# Tuning a minibinder against a Paenibacillus DUF960 protein

The starting design is a 93-residue minibinder that lies against a DUF960 domain-containing protein from Paenibacillus. Every structure and binding effect described here is inferred by computation, and none has been observed in an experiment.

Target sequence: MSSSFGSKRYVSRGVNKIVSPELQLTLRALVDEQVRNGLEMDYLQIFDLSIGEVHGRKVQKVMHRQEQPVRCKETILPSVRKPVNMTVWVIDSGDYVTMLLPSEY

Starting binder: QKDLIEFNLDSKKVFLAMFPKNSKIAKAASKIFDMAKKAKTKKEAKKVIKELKKLAKIKEKTKDEDLKFKISLGINLILDALESKGFNVKELQ

Here is the predicted structure of the unmutated complex.
Amino acid sequence: MSSSFGSKRYVSRGVNKIVSPELQLTLRALVDEQVRNGLEMDYLQIFDLSIGEVHGRKVQKVMHRQEQPVRCKETILPSVRKPVNMTVWVIDSGDYVTMLLPSEY
Amino acid sequence: QKDLIEFNLDSKKVFLAMFPKNSKIAKAASKIFDMAKKAKTKKEAKKVIKELKKLAKIKEKTKDEDLKFKISLGINLILDALESKGFNVKELQ
């Protein structure tokens, strides 16, 4: 597999402490979905994670965006157990893919 | 020099933990995960894709948005498993 974002994957300790395993898998799946749909991918995928509320219950909001070409898609995840407010980056460096905090770059 | 950890989450285990005990969908997905892990030939990978299409039909029929999301996630994880073994899943469909 020489597709975008398909190389060996790493996560920072900072992300791993804060972002649940379920949410980590979900963020990668959102990137994978766009790759499989044949969309042009920026090397930097940005996830703005925020806590929302639907019918009085907390939900995880995920704003998945990139800059080149400009793309933005919101997904609402009703069953994420530990929703968070933070930004996470997924960077394709060619030989590896890293999920990390902007402050860790 | 960031503290980086190899991403080695057991995707099957994490995914299955998102379902209630004895979930029929979880059991079906678990079988397909195992088929994907064992697939060595293009024919075996095509069989995995055929089974994933059955999950996709369940996703289309349900009105439960949480279940739709979980099925979509499971399909992505199983396709990722095939791709990590070198299969071109676009060509297999």
């Amino acid at each position: 597999m020489s597709s975008s974002f398909g190389s060996k994957r790493y996560v920072s300790r900072g992300v791993n402490k804060i972002v649940s395993p379920e949410l980590q898998l979900t963020l990668r799946a959102l990137v994978d979905e766009q790759v499989r749909n044949g969309l042009e991918m920026d090397y930097l995928q940005i996830f703005d994670l925020s806590i929302g509320e639907v019918h009085g219950r907390k939900v995880q909001k995920v704003m998945h965006r990139q800059e080149q070409p400009v793309r933005c898609k919101e997904t609402i995840l009703p069953s994420v157990r530990k929703p968070v407010n933070m930004t996470v980056w997924v960077i394709d460096s060619g030989d590896y893919v890293t999920m990390l905090l902007p402050s860790e770059y | 020099q960031k503290d980086l950890i190899e991403f080695n989450l057991d995707s099957k285990k994490v995914f299955l933990a998102m379902f209630p005990k004895n979930s029929k969908i979880a059991k079906a997905a678990s079988k397909i995960f195992d088929m994907a892990k064992k697939a060595k030939t293009k024919k075996e990978a095509k069989k995995v894709i055929k089974e994933l299409k059955k999950l996709a039909k369940i996703k289309e029929k349900t009105k439960d948005e949480d279940l739709k999301f979980k099925i979509s996630l499971g399909i992505n994880l199983i396709l990722d498993a095939l791709e990590s073994k070198g299969f071109n899943v676009k060509e297999l469909q």

Near its N-terminus, the binder pairs backbone to backbone with target R9, V11 and R13. Its first helix rests against target P21, E22 and L25. Its fourth helix runs along the same target helix, from L25 to R36, and also reaches target L77 and S79. Each variant is built on the running best and compared with it.

## 1. Binder position 80

What does D80→Q do in the fourth helix? The variant ranks about level with the start, which remains the running best. The aspartate forms a salt bridge with target R9 but sits near the like charge of target D32. Glutamine gives up the bridge and hydrogen-bonds to D32, so the gain and loss may cancel.

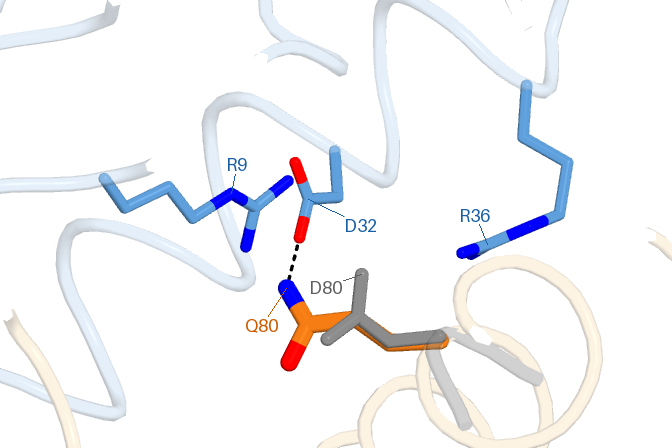
D80→Q beside target R9, D32 and R36, with the old side chain in gray, the new one in orange and target residues in blue. Throughout, dashed lines are the polar contacts of just the one model drawn; a bond that most other predictions lack is treated as absent in the text.

## 2. Binder position 5

How does the binder's strand respond to I5→S? Predicted affinity is essentially unchanged, and isoleucine stays. Both residues make the backbone hydrogen bond to target V11. Serine trades packing against target R13 and N16 for a hydrogen bond to N16, apparently an even exchange.

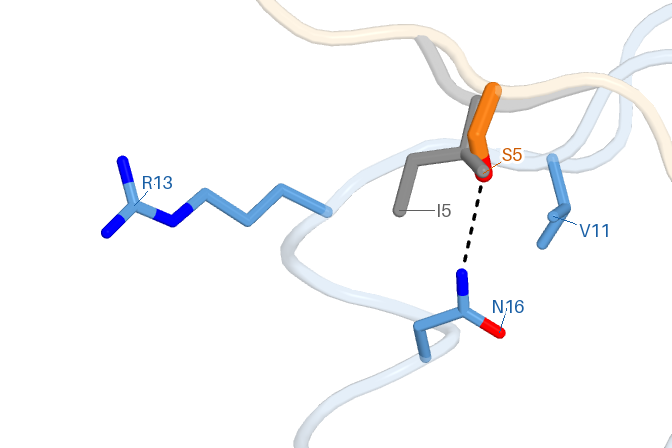
I5→S with target V11, R13 and N16.

## 3. Binder position 7

What follows from F7→L, just past that strand? The mutation is expected to reduce affinity and is dropped. Phenylalanine hydrogen-bonds through its backbone to target R9 and lies against R9, Y10, V11, Q24, L25 and R28. Leucine retains only the V11 contact, which suggests that it is too small to span this site between the target's strand and helix.

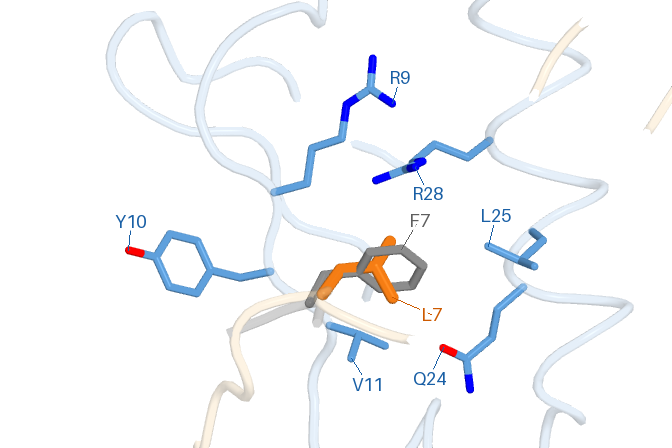
F7→L among target R9, Y10, V11, Q24, L25 and R28.

## 4. Binder position 73

What happens with L73→K in the fourth helix? The variant ranks far lower and is discarded. Leucine only grazes target L25, T26 and A29, yet with lysine no reliable bound arrangement emerges. There are thus no new contacts to interpret, though a charge facing this largely nonpolar patch may be costly to bury.

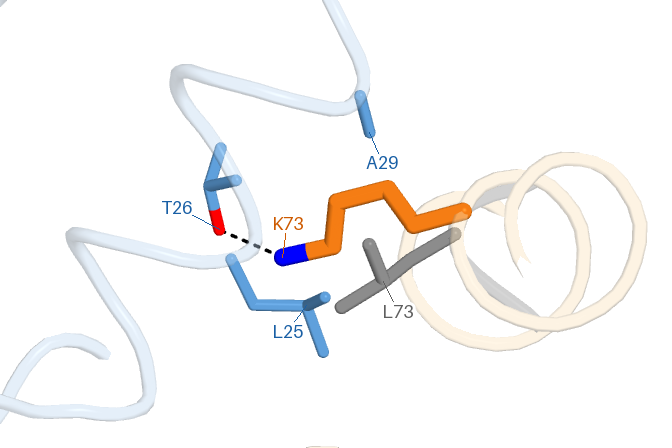
L73→K near target L25, T26 and A29.

## 5. Binder position 87

Does F87→A, in a loop near the C-terminus, matter? It ranks lower, so phenylalanine stays. Neither residue touches the target consistently, and a new contact between binder D66 and target P78 does not explain the drop. The ring may help support the binder's own fold.

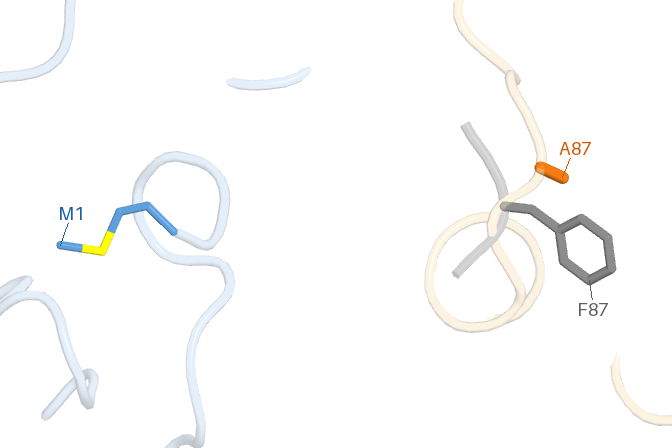
F87→A with target M1.

## 6. Binder position 14

How does V14→L fare in the first helix? It is expected to reduce affinity sharply and is rejected. Valine nestles against target P21, E22 and L25, whereas leucine misses E22. Elsewhere, binder L9 loses target Q24 and L25 and binder N76 loses target A29, while the fourth helix gains other contacts. The larger side chain may be shifting how the binder sits.

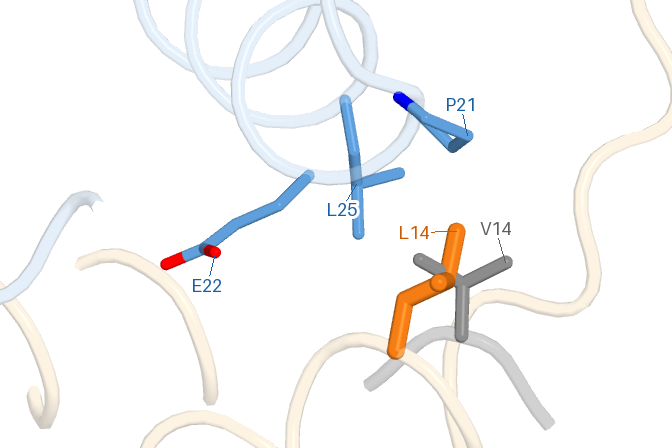
V14→L against target P21, E22 and L25.

## 7. Binder position 11

And S11→L, one turn earlier in that helix? This variant ranks far lower, leaving the start in place. Serine and leucine both touch target L25, but with leucine present, binder F7 and L9 lose that residue and the fourth helix's contacts shift much as before. Crowding around L25 is a plausible cause.

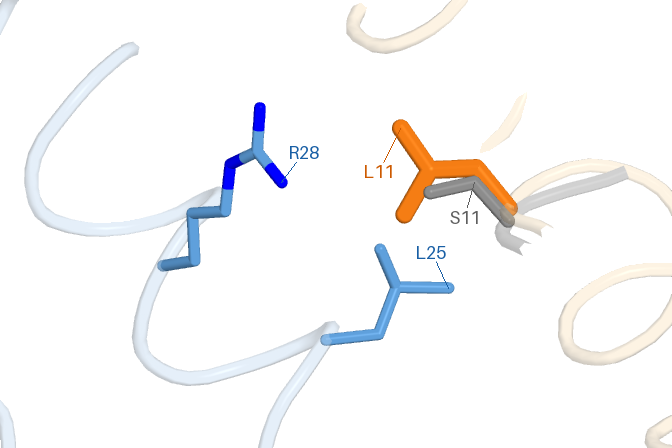
S11→L beside target L25 and R28.

## 8. Binder position 66

What comes of lengthening an acidic side chain with D66→E? The design ranks lower, and the mutation is set aside. Glutamate preserves the aspartate's hydrogen bond to target S79 and adds packing there. However, binder L9 loses target L25 and binder N76 loses target A29, so the extra length may be accommodated at a cost elsewhere.

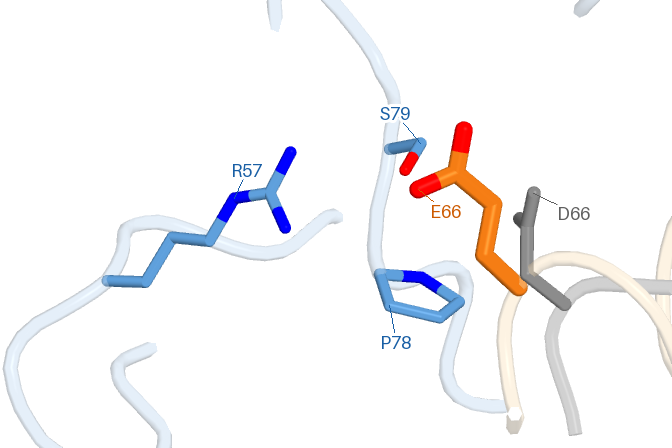
D66→E with target R57, P78 and S79.

## 9. Binder position 66

What if D66→N keeps the length and removes the charge? This too is expected to reduce affinity, so aspartate remains. Asparagine touches target P78 but no longer hydrogen-bonds to S79, and binder F7 and L9 slip off target L25. Together, the two substitutions suggest that both the short reach and the charge of aspartate matter.

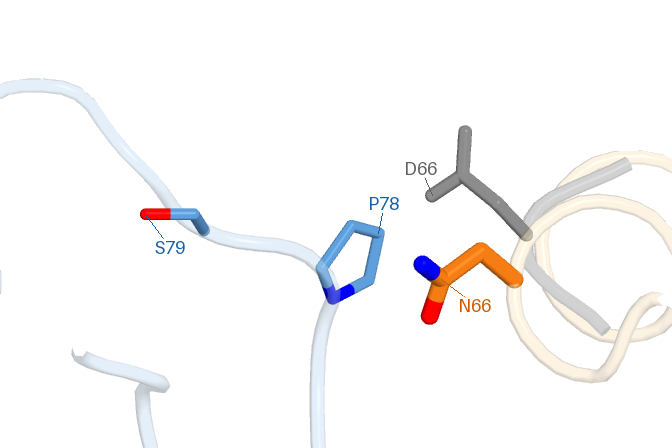
D66→N next to target P78 and S79.

## 10. Binder position 76

What is the effect of N76→M in the fourth helix? It ranks higher and becomes the running best. Asparagine touches target A29 and hydrogen-bonds to R36. Methionine gives up that bond but extends across A29, L30 and E33, where a flexible nonpolar chain probably covers the surface better. Binder D80 now presses against target D32 and forms a salt bridge with R36.

Binder F7 and L9 lose target L25 here as well, so those losses alone cannot account for the earlier declines.

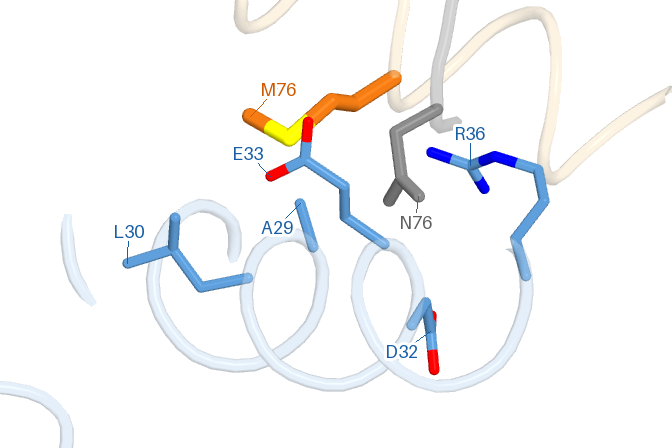
N76→M along target A29, L30, D32, E33 and R36.

## 11. Binder position 80

With M76 in place, what does D80→Q do? Now it ranks lower, and the running best keeps aspartate. Glutamine again replaces the like-charge encounter with a hydrogen bond to target D32. This time the salt bridge surrendered is with target R36, and binder M76 also loses target L30. Those costs may explain why a once neutral mutation is unfavorable in this background.

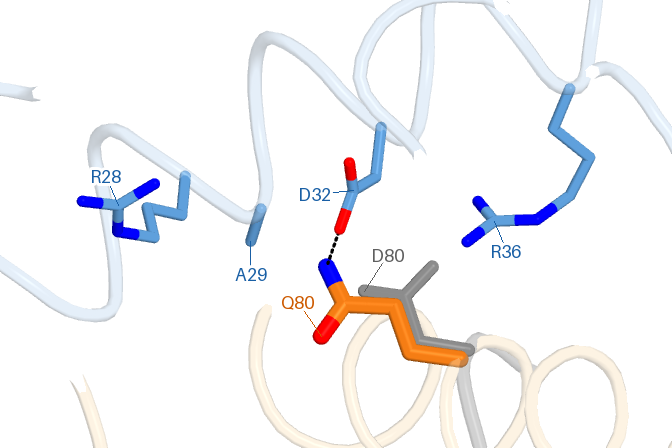
D80→Q with target R28, A29, D32 and R36.

## 12. Binder position 1

Does Q1→N at the N-terminus make a difference? The ranking hardly moves, and glutamine is retained. Neither amide makes a lasting contact with the target, consistent with a loose chain end that contributes little.

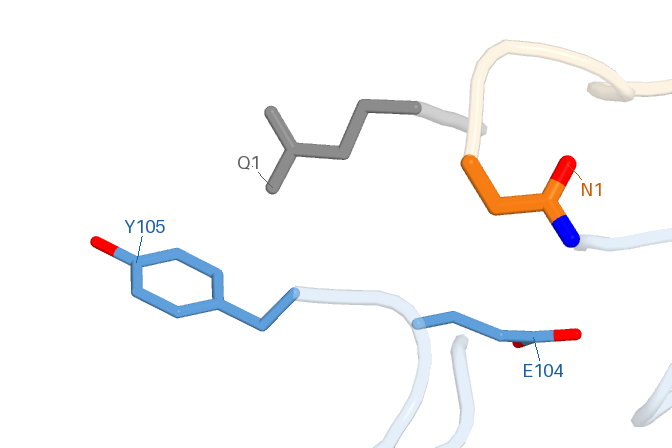
Q1→N with target E104 and Y105.

## 13. Binder position 7

How does the site around F7 take F7→W? The mutation is expected to enhance affinity and joins M76 in the running best. Tryptophan keeps the backbone bond to target R9 and the packing against R9, Y10, V11 and R28. It also regains L25 and hydrogen-bonds to Q24, something phenylalanine's ring cannot do. Binder S11 loses target L25 and binder M76 loses target L30, evidently at a tolerable cost. Given the leucine result, this site seems to reward a large aromatic side chain.

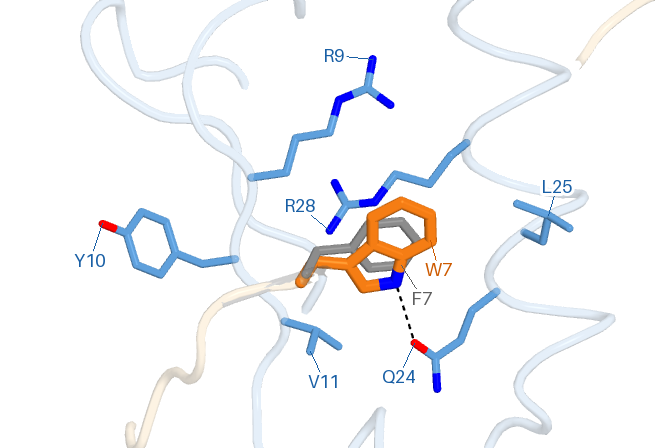
F7→W among target R9, Y10, V11, Q24, L25 and R28.

## 14. Binder position 18

What about M18→L in the first helix? Leucine ranks lower and is not adopted. Both side chains lie against target E22 and nothing else changes, so the contacts offer no explanation. Methionine's longer, unbranched chain may simply fit better.

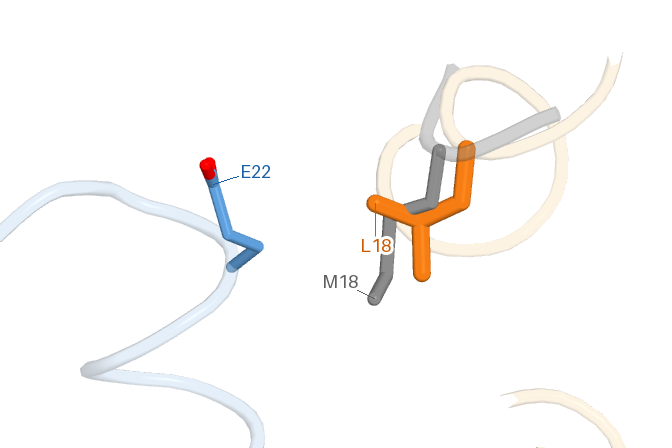
M18→L against target E22.

## 15. Binder position 77

What does L77→V do in the fourth helix? A large reduction in affinity is predicted, so leucine stays. Valine still touches target L25, and binder L73 now settles against it too, so no lost contact explains the fall. Valine is shorter and less suited to helices, and could loosen the packing here.

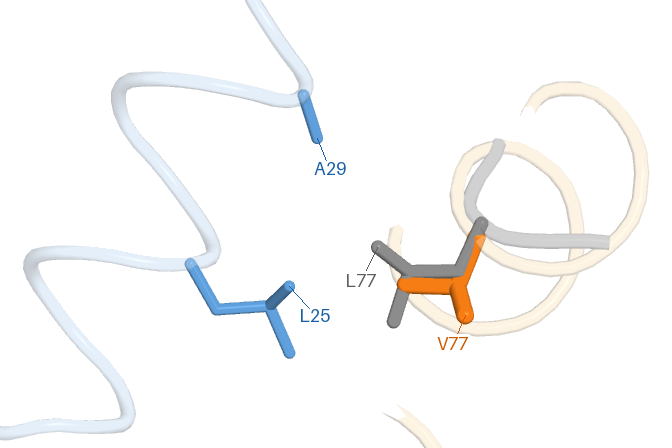
L77→V near target L25 and A29.

## 16. Binder position 79

How does L79→K fare beside target R36? The variant ranks higher and becomes the running best. Lysine lies against R36 as leucine did, presumably using the hydrocarbon part of its side chain. Binder M76 recovers target L30, and binder E83 makes a salt bridge with R36 that the previous running best lacked. The benefit may therefore come through these neighbors, since lysine gains no target partner of its own.

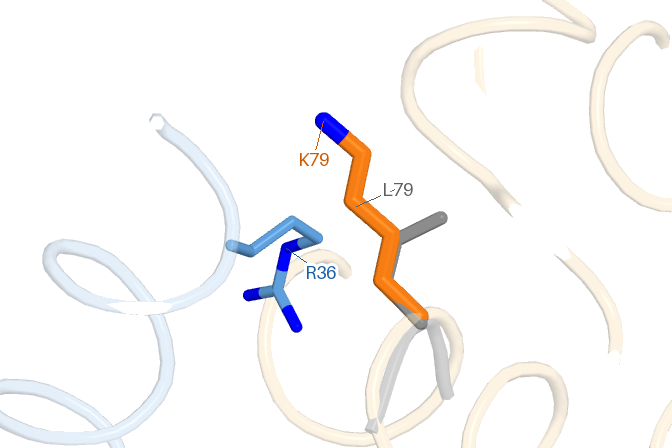
L79→K beside target R36.

## The resulting design

The best design overall carries F7→W + N76→M + L79→K. It ranks far higher than the start, and its interface is predicted with confidence.

Final binder: QKDLIEWNLDSKKVFLAMFPKNSKIAKAASKIFDMAKKAKTKKEAKKVIKELKKLAKIKEKTKDEDLKFKISLGIMLIKDALESKGFNVKELQ

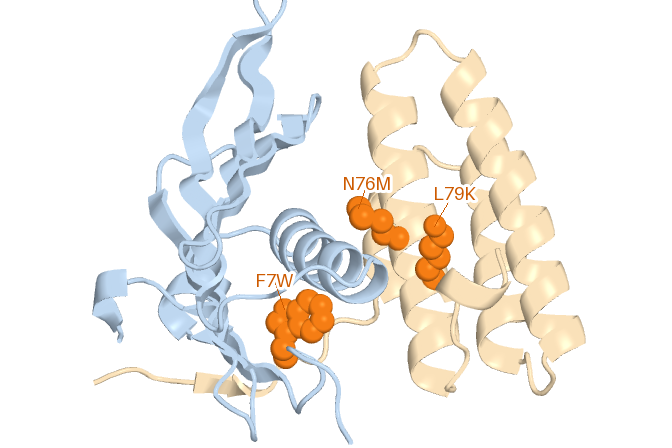
The final complex, with the target in pale blue, the binder in pale orange and side chains that differ from the start as orange spheres.

## What this target wants

The predictions favor a binder that pairs its backbone with target R9, V11 and R13 while covering the adjacent helix. Binder position 7 links those surfaces and does best with a large aromatic ring that can also hydrogen-bond to target Q24. Binder position 5 accepts either isoleucine or serine.

Around target P21, E22 and L25, the predictions favor a close fit, with a small residue at binder position 11, valine at 14, methionine at 18 and leucine at 73 and 77. Farther along, methionine at binder position 76 suits target A29, L30 and E33. Target R36 is met by binder D80 and E83, with K79 alongside, and target S79 by the short, charged binder D66.

The changes predicted to cost most are extra bulk at binder positions 11 and 14, a lysine at 73 and a shorter side chain at 77. It also appears best to avoid shrinking binder position 7, neutralizing D80 once it pairs with target R36, or removing the ring of binder F87, even though that ring has no steady contact with the target.